Designing a Minibinder for an HeH/LEM Domain Protein: A Round-by-Round Account

Our target was an HeH/LEM domain-containing protein from unclassified Hydrogenophaga, and the binder was a 90-residue minibinder. Every structure and every binding effect in this talk was computed, and none was measured.

The target sequence was: MNRLIPLVAVLITRDAMTILPRDLPEHELPIAQAVFGEDNVEVKGPVDGETVKLDVTQEADRLAGKYGADALEKAYGTNFKGAITKACGSLGELAPDDGDETPSKPLAEMTKAELVAHAEAEGIAIDPDASKAKILEAIRAAA

The starting binder was: GEKYSLEVLDTNGLILYRIKDENSKTIFVIEPEPGGYNGEPELYVYKKDGSEFIEVSVDPEILKKFSSLEDYKNLTLKQLIEIVKFVEER

Predicted structure:
Amino acid sequence: MNRLIPLVAVLITRDAMTILPRDLPEHELPIAQAVFGEDNVEVKGPVDGETVKLDVTQEADRLAGKYGADALEKAYGTNFKGAITKACGSLGELAPDDGDETPSKPLAEMTKAELVAHAEAEGIAIDPDASKAKILEAIRAAA
Amino acid sequence: GEKYSLEVLDTNGLILYRIKDENSKTIFVIEPEPGGYNGEPELYVYKKDGSEFIEVSVDPEILKKFSSLEDYKNLTLKQLIEIVKFVEER
């Protein structure tokens, strides 16, 4: 089940000299705060009109692979898989756009899903299971 | 290419690579993103611009030159320098 999840802009302090901007899905924010520390994740605010398309059935597993289960448990409790699924469903319940994304971004700023949609719209043959780098290569070679 | 050095930070398995110039100042940060939103790993590249890091685009053709690492967690200094050099050229 795919949902469109709102993004929040954050600054993540990895150490005193390394402060990195990232856009995170809204439900991911508490996990990042648990891993890096609440004082090291500064919330800048919502990213207006920006969402990410996520497979809700895979999201807890994706996050556990990224952050570790202990971080998920700290952020969402013992039943973190259920809590994350509920958070994602609550955020995207009203939103099934069938993946109509604005194609005005430069190709290098597109997600893998956006690149696949771009290739299909342009009639470029690509392997949708290939890496983002390989898909972008195929698009640029066709140009 | 100028002489670079590498520092790796690891926070609970969340790796980033700091690329430093000959004066030990960080000029680039490269952060692998394991498991992108539809299962493909990505790389985030940041360039130091004044006091801030700004995300910069990486041509995926450049990334293809590295063996198909599923999560980019095992990049060598040589591979990281290649990424930096291509970013600086564009």

The site combined charge with grease. Target Arg14, Arg22, Arg62 and Lys66 supplied positive charge, with Asp15 as an acidic neighbor. Between them lay nonpolar surface: Leu20 and Pro21 on one side, Val35 and Phe36 on another, and Leu7, Pro25 and Val52 on a third. The binder met this site mainly with its strands. In each round, substitutions were made on the current lead, which was replaced only if the prediction improved.

1. The first round was Leu16Glu/Tyr46Arg. The binder's Leu16 had rested against target Arg14 and Thr18, while Tyr46 covered Leu20 and Pro21 and hydrogen-bonded to the backbone of Pro21. When Leu16Glu/Tyr46Arg was applied, contact with the target was predicted to weaken, so the starting design remained the current lead. Glu16 formed a salt bridge with Arg14, but Arg46 brought its positive charge close to target Arg22. That repulsion may have outweighed the new bridge.

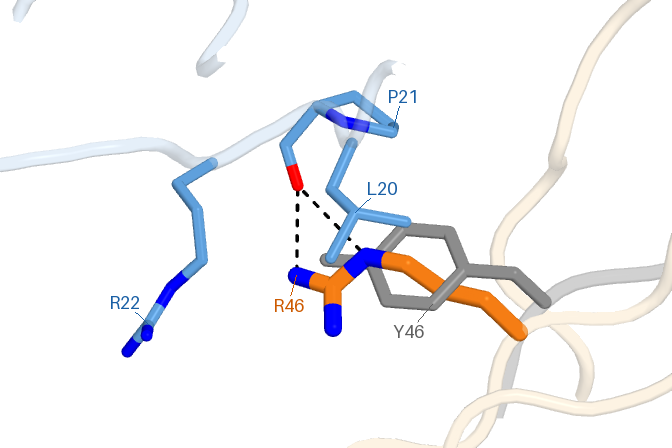
Tyr46Arg near target Leu20, Pro21 and Arg22, with the old side chain gray, the new one orange and the target's residues blue. These views use one predicted model apiece and draw its polar contacts as dashes; only those that persist from model to model count as bonds in the text.

2. Next came Glu33Asp/Tyr44Asp. Glu33 had made salt bridges with target Arg22 and Lys66, and Tyr44 had lain against Arg22. What Glu33Asp/Tyr44Asp did to binding, by prediction, was leave it about as it was, and the lead did not change. Asp33 kept Lys66 but lost Arg22, while Asp44 picked up a salt bridge with Arg22. One acid probably made up for the other.

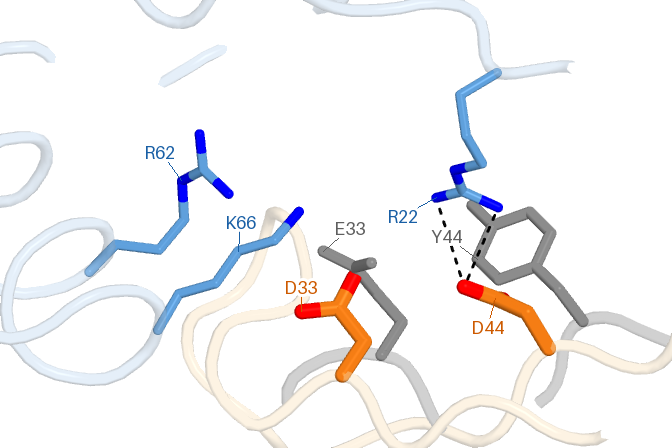
Glu33Asp and Tyr44Asp, shown with target Arg22, Arg62 and Lys66.

3. A change was then made to the binder: Val29Tyr/Phe53Pro. Both original residues had touched target Leu20. The predicted outcome for binding was no real change, and the lead stayed put. Tyr29 added contact with Thr18 and a side-chain hydrogen bond to the backbone of Met17, while Pro53 still touched Leu20. The gain at 29 may have offset the loss of an aromatic ring at 53.

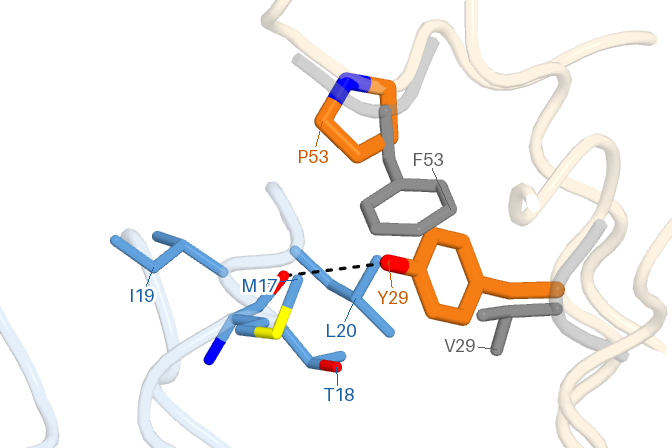
Phe53Pro and Val29Tyr, shown with target Met17, Thr18, Ile19 and Leu20.

4. This round was Asn12Phe/Ile15Gln/Tyr44Asp/Lys48Val. Asn12 had lightly met target Val35 and Tyr67, Ile15 had grazed Arg14, Tyr44 had lain against Arg22, and Lys48 had no lasting contact. The likely effect of the four together was that binding got weaker, so the lead was kept. Asp44 again gained its salt bridge with Arg22, Phe12 touched only Val35, and the other two changed little. The contacts do not explain the decline.

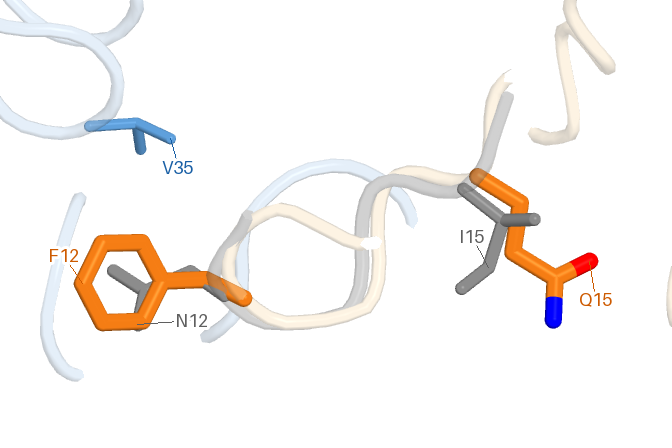
Asn12Phe and Ile15Gln, shown with target Val35.

5. The substitutions here were Glu40Gln/Glu61Val, at two positions without lasting target contact. When Glu40Gln/Glu61Val was applied, contact with the target was predicted to persist essentially unchanged, and the lead stood. Neither new residue found a lasting partner. That fits two positions outside the working interface.

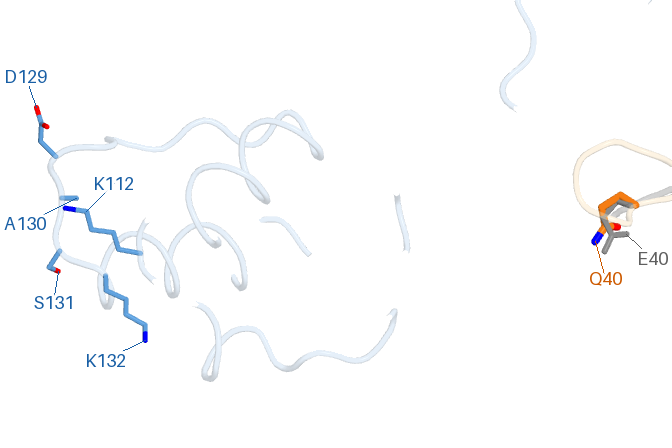
Glu40Gln, shown with target Lys112, Asp129, Ala130, Ser131 and Lys132.

6. We then looked at Thr11Asn/Gly35Asn/Gly36Met/Glu55Arg. Thr11 had hydrogen-bonded to target Arg14 and touched Phe36, both glycines had skimmed Arg62, and Glu55 had touched nothing steadily. What this set did to binding, by prediction, was strengthen it, and it became the current lead. Met36 now covered Leu7, Pro25 and Val52, while Asn11 only brushed Val35. The binder also shifted, taking Tyr37 from Pro25 and Leu54 to Lys105 and Pro106. Nonpolar Met36 on a nonpolar patch is a plausible contributor, though it was not tested alone.

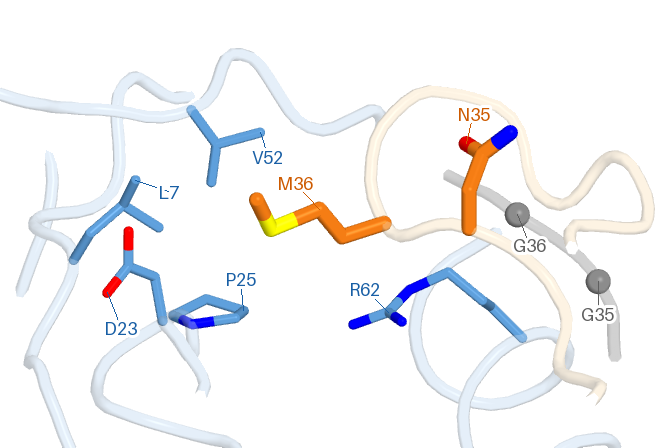
Gly36Met and Gly35Asn, the old binder laid onto the new pose, with target Leu7, Asp23, Pro25, Val52 and Arg62.

7. A change was made to this new lead: Glu31Arg/Tyr37Glu/Phe53Trp. Glu31 had salt-bridged target Arg14 and Arg22, Tyr37 had spanned Val52, Lys105, Pro106 and Glu109 with a hydrogen bond to Glu109, and Phe53 had touched Leu20. The predicted outcome for binding was a steep decline, and the lead was retained. The model no longer gave a trustworthy placement, so new contacts cannot be read. Like charges, Arg31 toward two arginines and Glu37 toward Glu109, may be part of the reason.

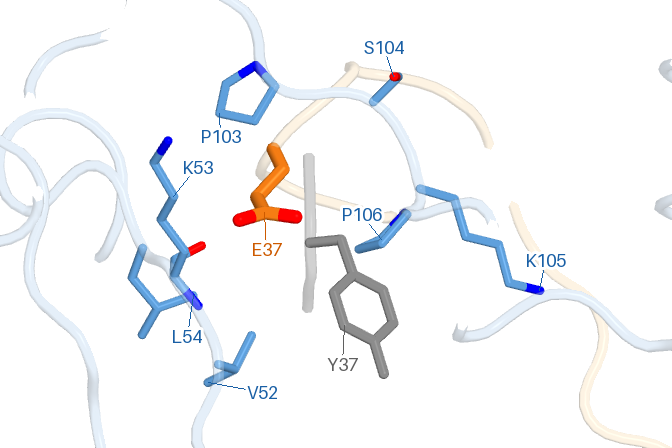
Tyr37Glu, the variant laid onto the earlier design's pose, with target Val52, Lys53, Leu54, Pro103, Ser104, Lys105 and Pro106.

8. This round was Pro34Ile/Met36Gly/Asn38Asp. Pro34 had touched target Arg62, Gly65 and Lys66; Met36 had covered Leu7, Pro25 and Val52; Asn38 had lightly met residues 103 to 105. The likely effect was that binding got weaker, and the lead held. Gly36 kept only faint contacts, Ile34 was left with a light touch on Lys66, and Tyr37 let go of Val52. Losing methionine's nonpolar side chain probably hurt, but Ile34 and Asp38 were not separated from it.

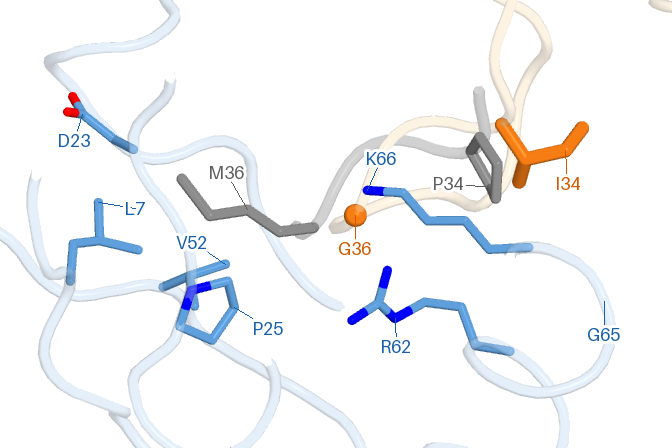
Met36Gly and Pro34Ile, shown with target Leu7, Asp23, Pro25, Val52, Arg62, Gly65 and Lys66.

9. Next was Glu33Asp/Pro34Ile/Tyr72Phe. Glu33 had bridged target Arg22 and Lys66, Pro34 had touched Arg62, Gly65 and Lys66, and Tyr72 had no lasting contact. When the three were applied, contact with the target was predicted to strengthen, making this the current lead. Asp33 kept both salt bridges, and Ile34 kept its neighbors while its backbone gained a hydrogen bond to Arg62. Asn11 also gained a hydrogen bond to Arg14. These added polar contacts may have helped, but no single substitution can claim the result.

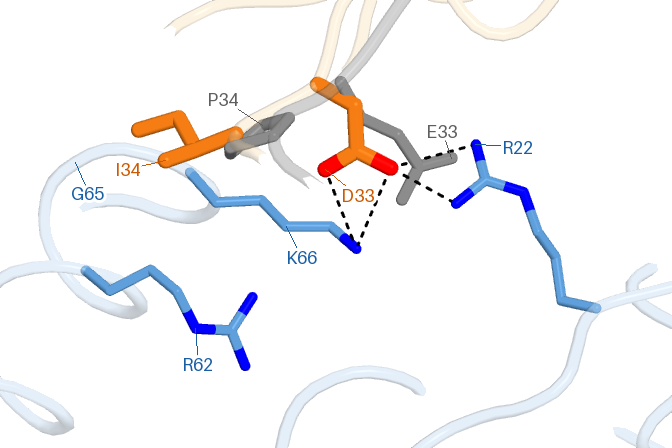
Pro34Ile and Glu33Asp, shown with target Arg22, Arg62, Gly65 and Lys66.

10. We turned to Asn11Glu/Leu14Arg/Glu31Met/Leu69Pro. Asn11 had hydrogen-bonded to target Arg14, Leu14 had sat among Val35, Phe36 and Tyr67, Glu31 had bridged Arg14 and Arg22, and Leu69 had brushed Gly65. What this set did to binding, by prediction, was weaken it badly, so the lead survived. Glu11 gained a salt bridge with target Arg14, but the binder's own Arg14 lost Phe36 and Tyr67's side chain, keeping a hydrogen bond to Tyr67's backbone. Met31 lost both salt bridges. Charge in a greasy spot and a missing acid at 31 are likely causes.

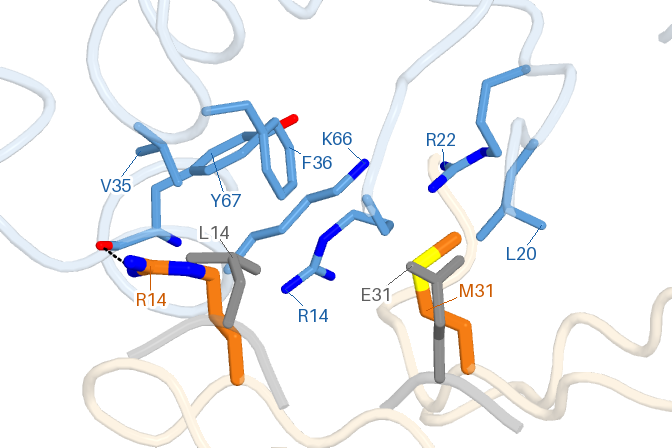
Leu14Arg and Glu31Met, shown with target Arg14, Leu20, Arg22, Val35, Phe36, Lys66 and Tyr67.

11. A change was made to the binder: Asp33Asn/Tyr37His/Glu88Trp. Asp33 had bridged target Arg22 and Lys66, Tyr37 had reached Val52 and the stretch from Ser104 to Glu109, and Glu88 had touched nothing steadily. The predicted outcome for binding was a large decline, and the lead was unchanged. Asn33 kept a hydrogen bond to Lys66 but no salt bridge, and His37 kept only Val52. Neutral asparagine probably served the two positive residues less well, with the smaller contact at 37 a possible second cause.

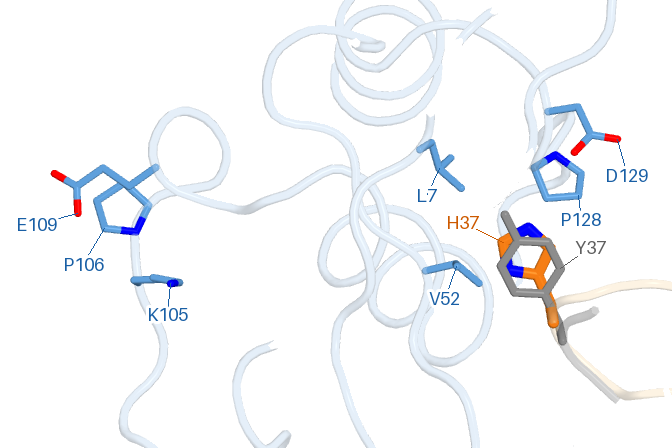
Tyr37His, shown with target Leu7, Val52, Lys105, Pro106, Glu109, Pro128 and Asp129.

12. Here the substitutions were Asn35Phe/Met36Ser/Ser68Asn. Asn35 had skimmed target Arg62, Met36 had covered Leu7, Pro25, Val52 and Arg62, and Ser68 had no lasting contact. The likely effect was that binding got weaker, and the lead stayed. Phe35 gained Gly65, Lys66 and a backbone hydrogen bond to Arg62, yet Ser36 only brushed Arg62, and the binder shifted. Small, polar serine was probably a poor replacement on that nonpolar patch.

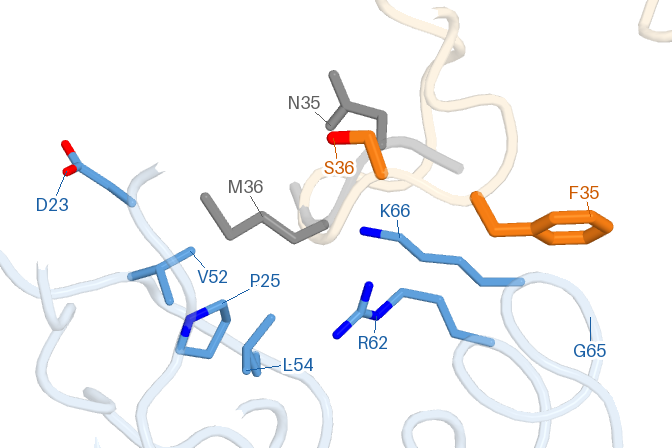
Met36Ser and Asn35Phe, shown with target Asp23, Pro25, Val52, Leu54, Arg62, Gly65 and Lys66.

13. This round was Glu31Tyr/Glu88Ala. Glu31 had bridged target Arg14 and Arg22 and touched Leu20, while Glu88 had no lasting contact. When Glu31Tyr/Glu88Ala was applied, contact with the target was predicted to weaken, leaving the lead in place. Tyr31 kept Leu20 and hydrogen-bonded to Arg22, but both salt bridges were gone. Since position 88 stayed contact-free, the lost negative charge at 31 is the likelier reason.

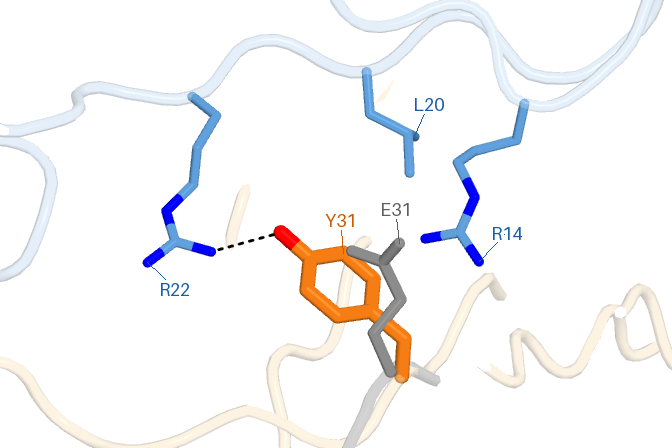
Glu31Tyr, shown with target Arg14, Leu20 and Arg22.

14. Then came Asn11Met/Leu16Gln. Asn11 had hydrogen-bonded to target Arg14 and touched Phe36, and Leu16 had rested against Arg14. What Asn11Met/Leu16Gln did to binding, by prediction, was strengthen it, and it became the current lead. Met11 settled against Val35 and Phe36, Gln16 stayed on Arg14, and nearby Leu9 lost its contacts with Arg14 and Asp15. A nonpolar side chain probably suited Val35 and Phe36, though the two substitutions were not separated.

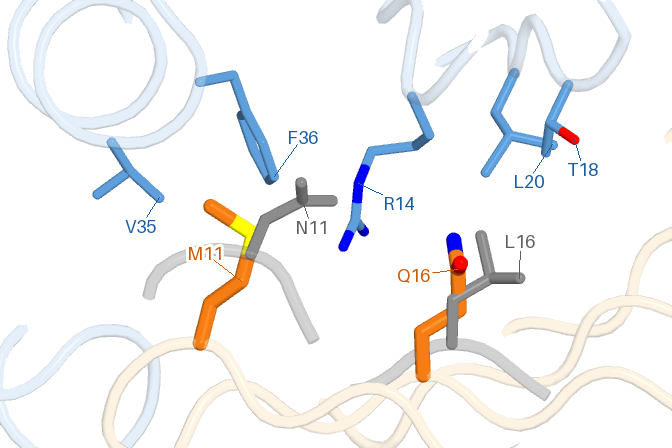
Asn11Met and Leu16Gln, shown with target Arg14, Thr18, Leu20, Val35 and Phe36.

15. A change was made to that lead: Met11Leu/Arg18His/Phe53Trp. Met11 had touched target Val35 and Phe36, Arg18 had bridged Asp15 and touched Thr18, and Phe53 had met Thr18 and Leu20. The predicted outcome for binding was a decline, and the lead was kept. Leu11 held the same neighbors, and Trp53 gained a side-chain hydrogen bond to Met17's backbone while losing Thr18. His18 lost the bridge to Asp15, which may be the main cost.

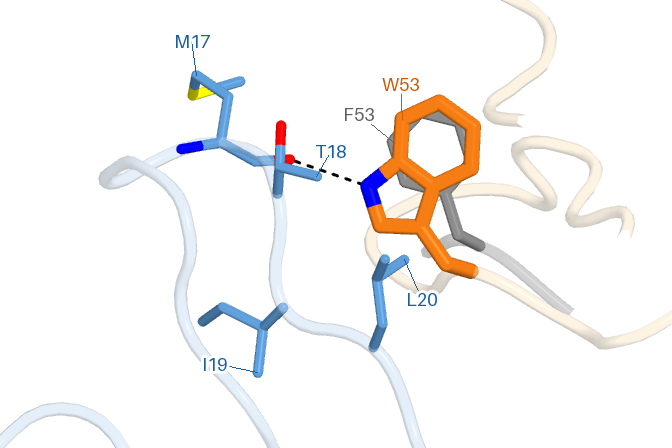
Phe53Trp, the old binder laid onto the new pose, with target Met17, Thr18, Ile19 and Leu20.

16. This round was Ile15Pro/Gln16Leu/Met36Gly. Ile15 had no lasting contact, Gln16 had rested on target Arg14, and Met36 had covered Leu7, Pro25 and Val52. The likely effect was that binding got much weaker, so the lead stood. Leu16 stayed on Arg14, but Gly36 only brushed Arg62, and the shifted binder lost Leu14's contacts with Phe36 and Tyr67. The missing nonpolar side chain at 36 probably contributed.

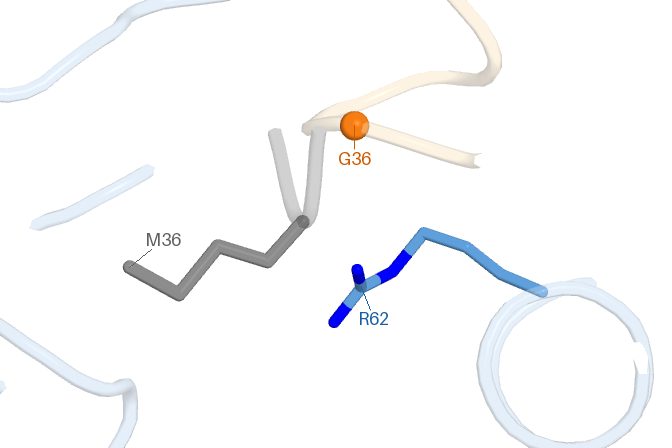
Met36Gly, the old binder laid onto the new pose, with target Arg62.

17. Next was Leu14Phe/Arg18Asn/Asp33Glu/Phe53Met. Leu14 had touched target Phe36, Lys66 and Tyr67; Arg18 had bridged Asp15; Asp33 had bridged Arg22 and Lys66; Phe53 had met Thr18 and Leu20. When the four were applied, contact with the target was predicted to weaken, and the lead remained. Phe14 added Val35, Met53 added Ile19, and Glu33 kept both bridges. Asn18, however, had no lasting contact, and Glu31 lost Arg14. Fewer charge pairs may explain the decline.

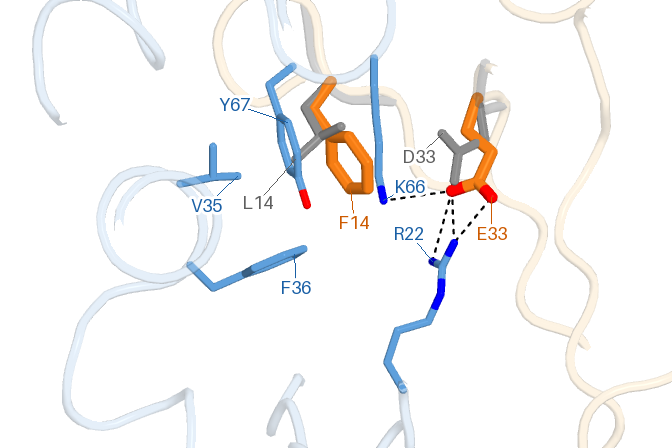
Leu14Phe and Asp33Glu, the old binder laid onto the new pose, with target Arg22, Val35, Phe36, Lys66 and Tyr67.

18. We also tried Gln16Ile/Arg18Ala/Tyr44Met/Leu69Gly. Gln16 had rested on target Arg14, Arg18 had bridged Asp15, Tyr44 had lain against Arg22, and Leu69 had brushed Gly65. What this set did to binding, by prediction, was weaken it severely, and the lead was not replaced. Ile16 added Leu20 and Met44 kept Arg22, but Ala18 touched nothing steadily. Losing the Asp15 bridge is again a likely part of the cause.

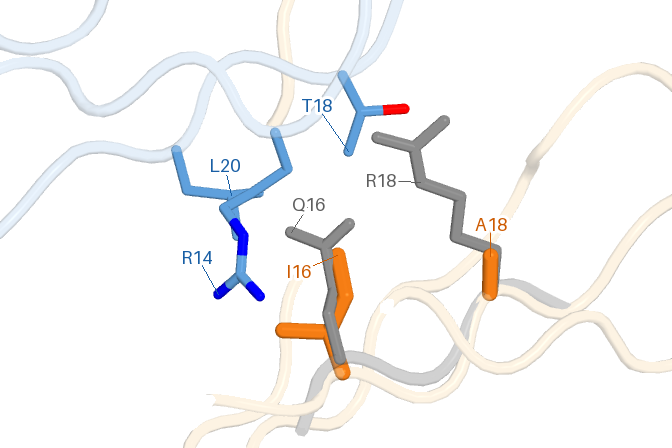
Gln16Ile and Arg18Ala, the old binder laid onto the new pose, with target Arg14, Thr18 and Leu20.

The best design overall was therefore the lead from round 14, predicted to bind far better than the start.

The final binder was: GEKYSLEVLDMNGLIQYRIKDENSKTIFVIEPDINMYNGEPELYVYKKDGSEFIRVSVDPEILKKFSSLEDFKNLTLKQLIEIVKFVEER

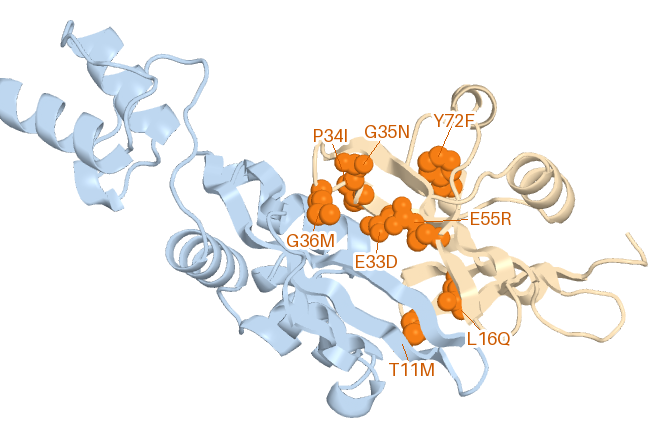
The whole final complex, with the target pale blue, the binder pale orange, and side chains that differ from the start as orange spheres.

So what did this target want from a binder? The predictions favored acids at binder positions 31 and 33, facing target Arg14, Arg22 and Lys66. Every replacement of Glu31 was predicted to weaken binding, whether arginine, methionine or tyrosine. At 33, aspartate and glutamate could both form the salt bridges, and neutral asparagine appeared only in a much weaker set. At 18, arginine paired with Asp15, and every set that removed it fell back.

The predictions also favored nonpolar side chains over the greasy patches. Methionine at 36 arrived with an improvement, and each set that took it away, for glycine or serine, declined. Leucine at 14 and methionine at 11 suited the ground around Val35 and Phe36; arginine at 14 came with a large loss. Tyrosine at 37 looked worth keeping, since glutamate and histidine both featured in steep declines. At 16, glutamine did better than leucine, though always in company.

Things to avoid were positive charge near Arg14 and Arg22, and small or polar residues at 36. Most substitutions came in groups, so these lessons are leanings, clearest at 31, and all of them await an experiment.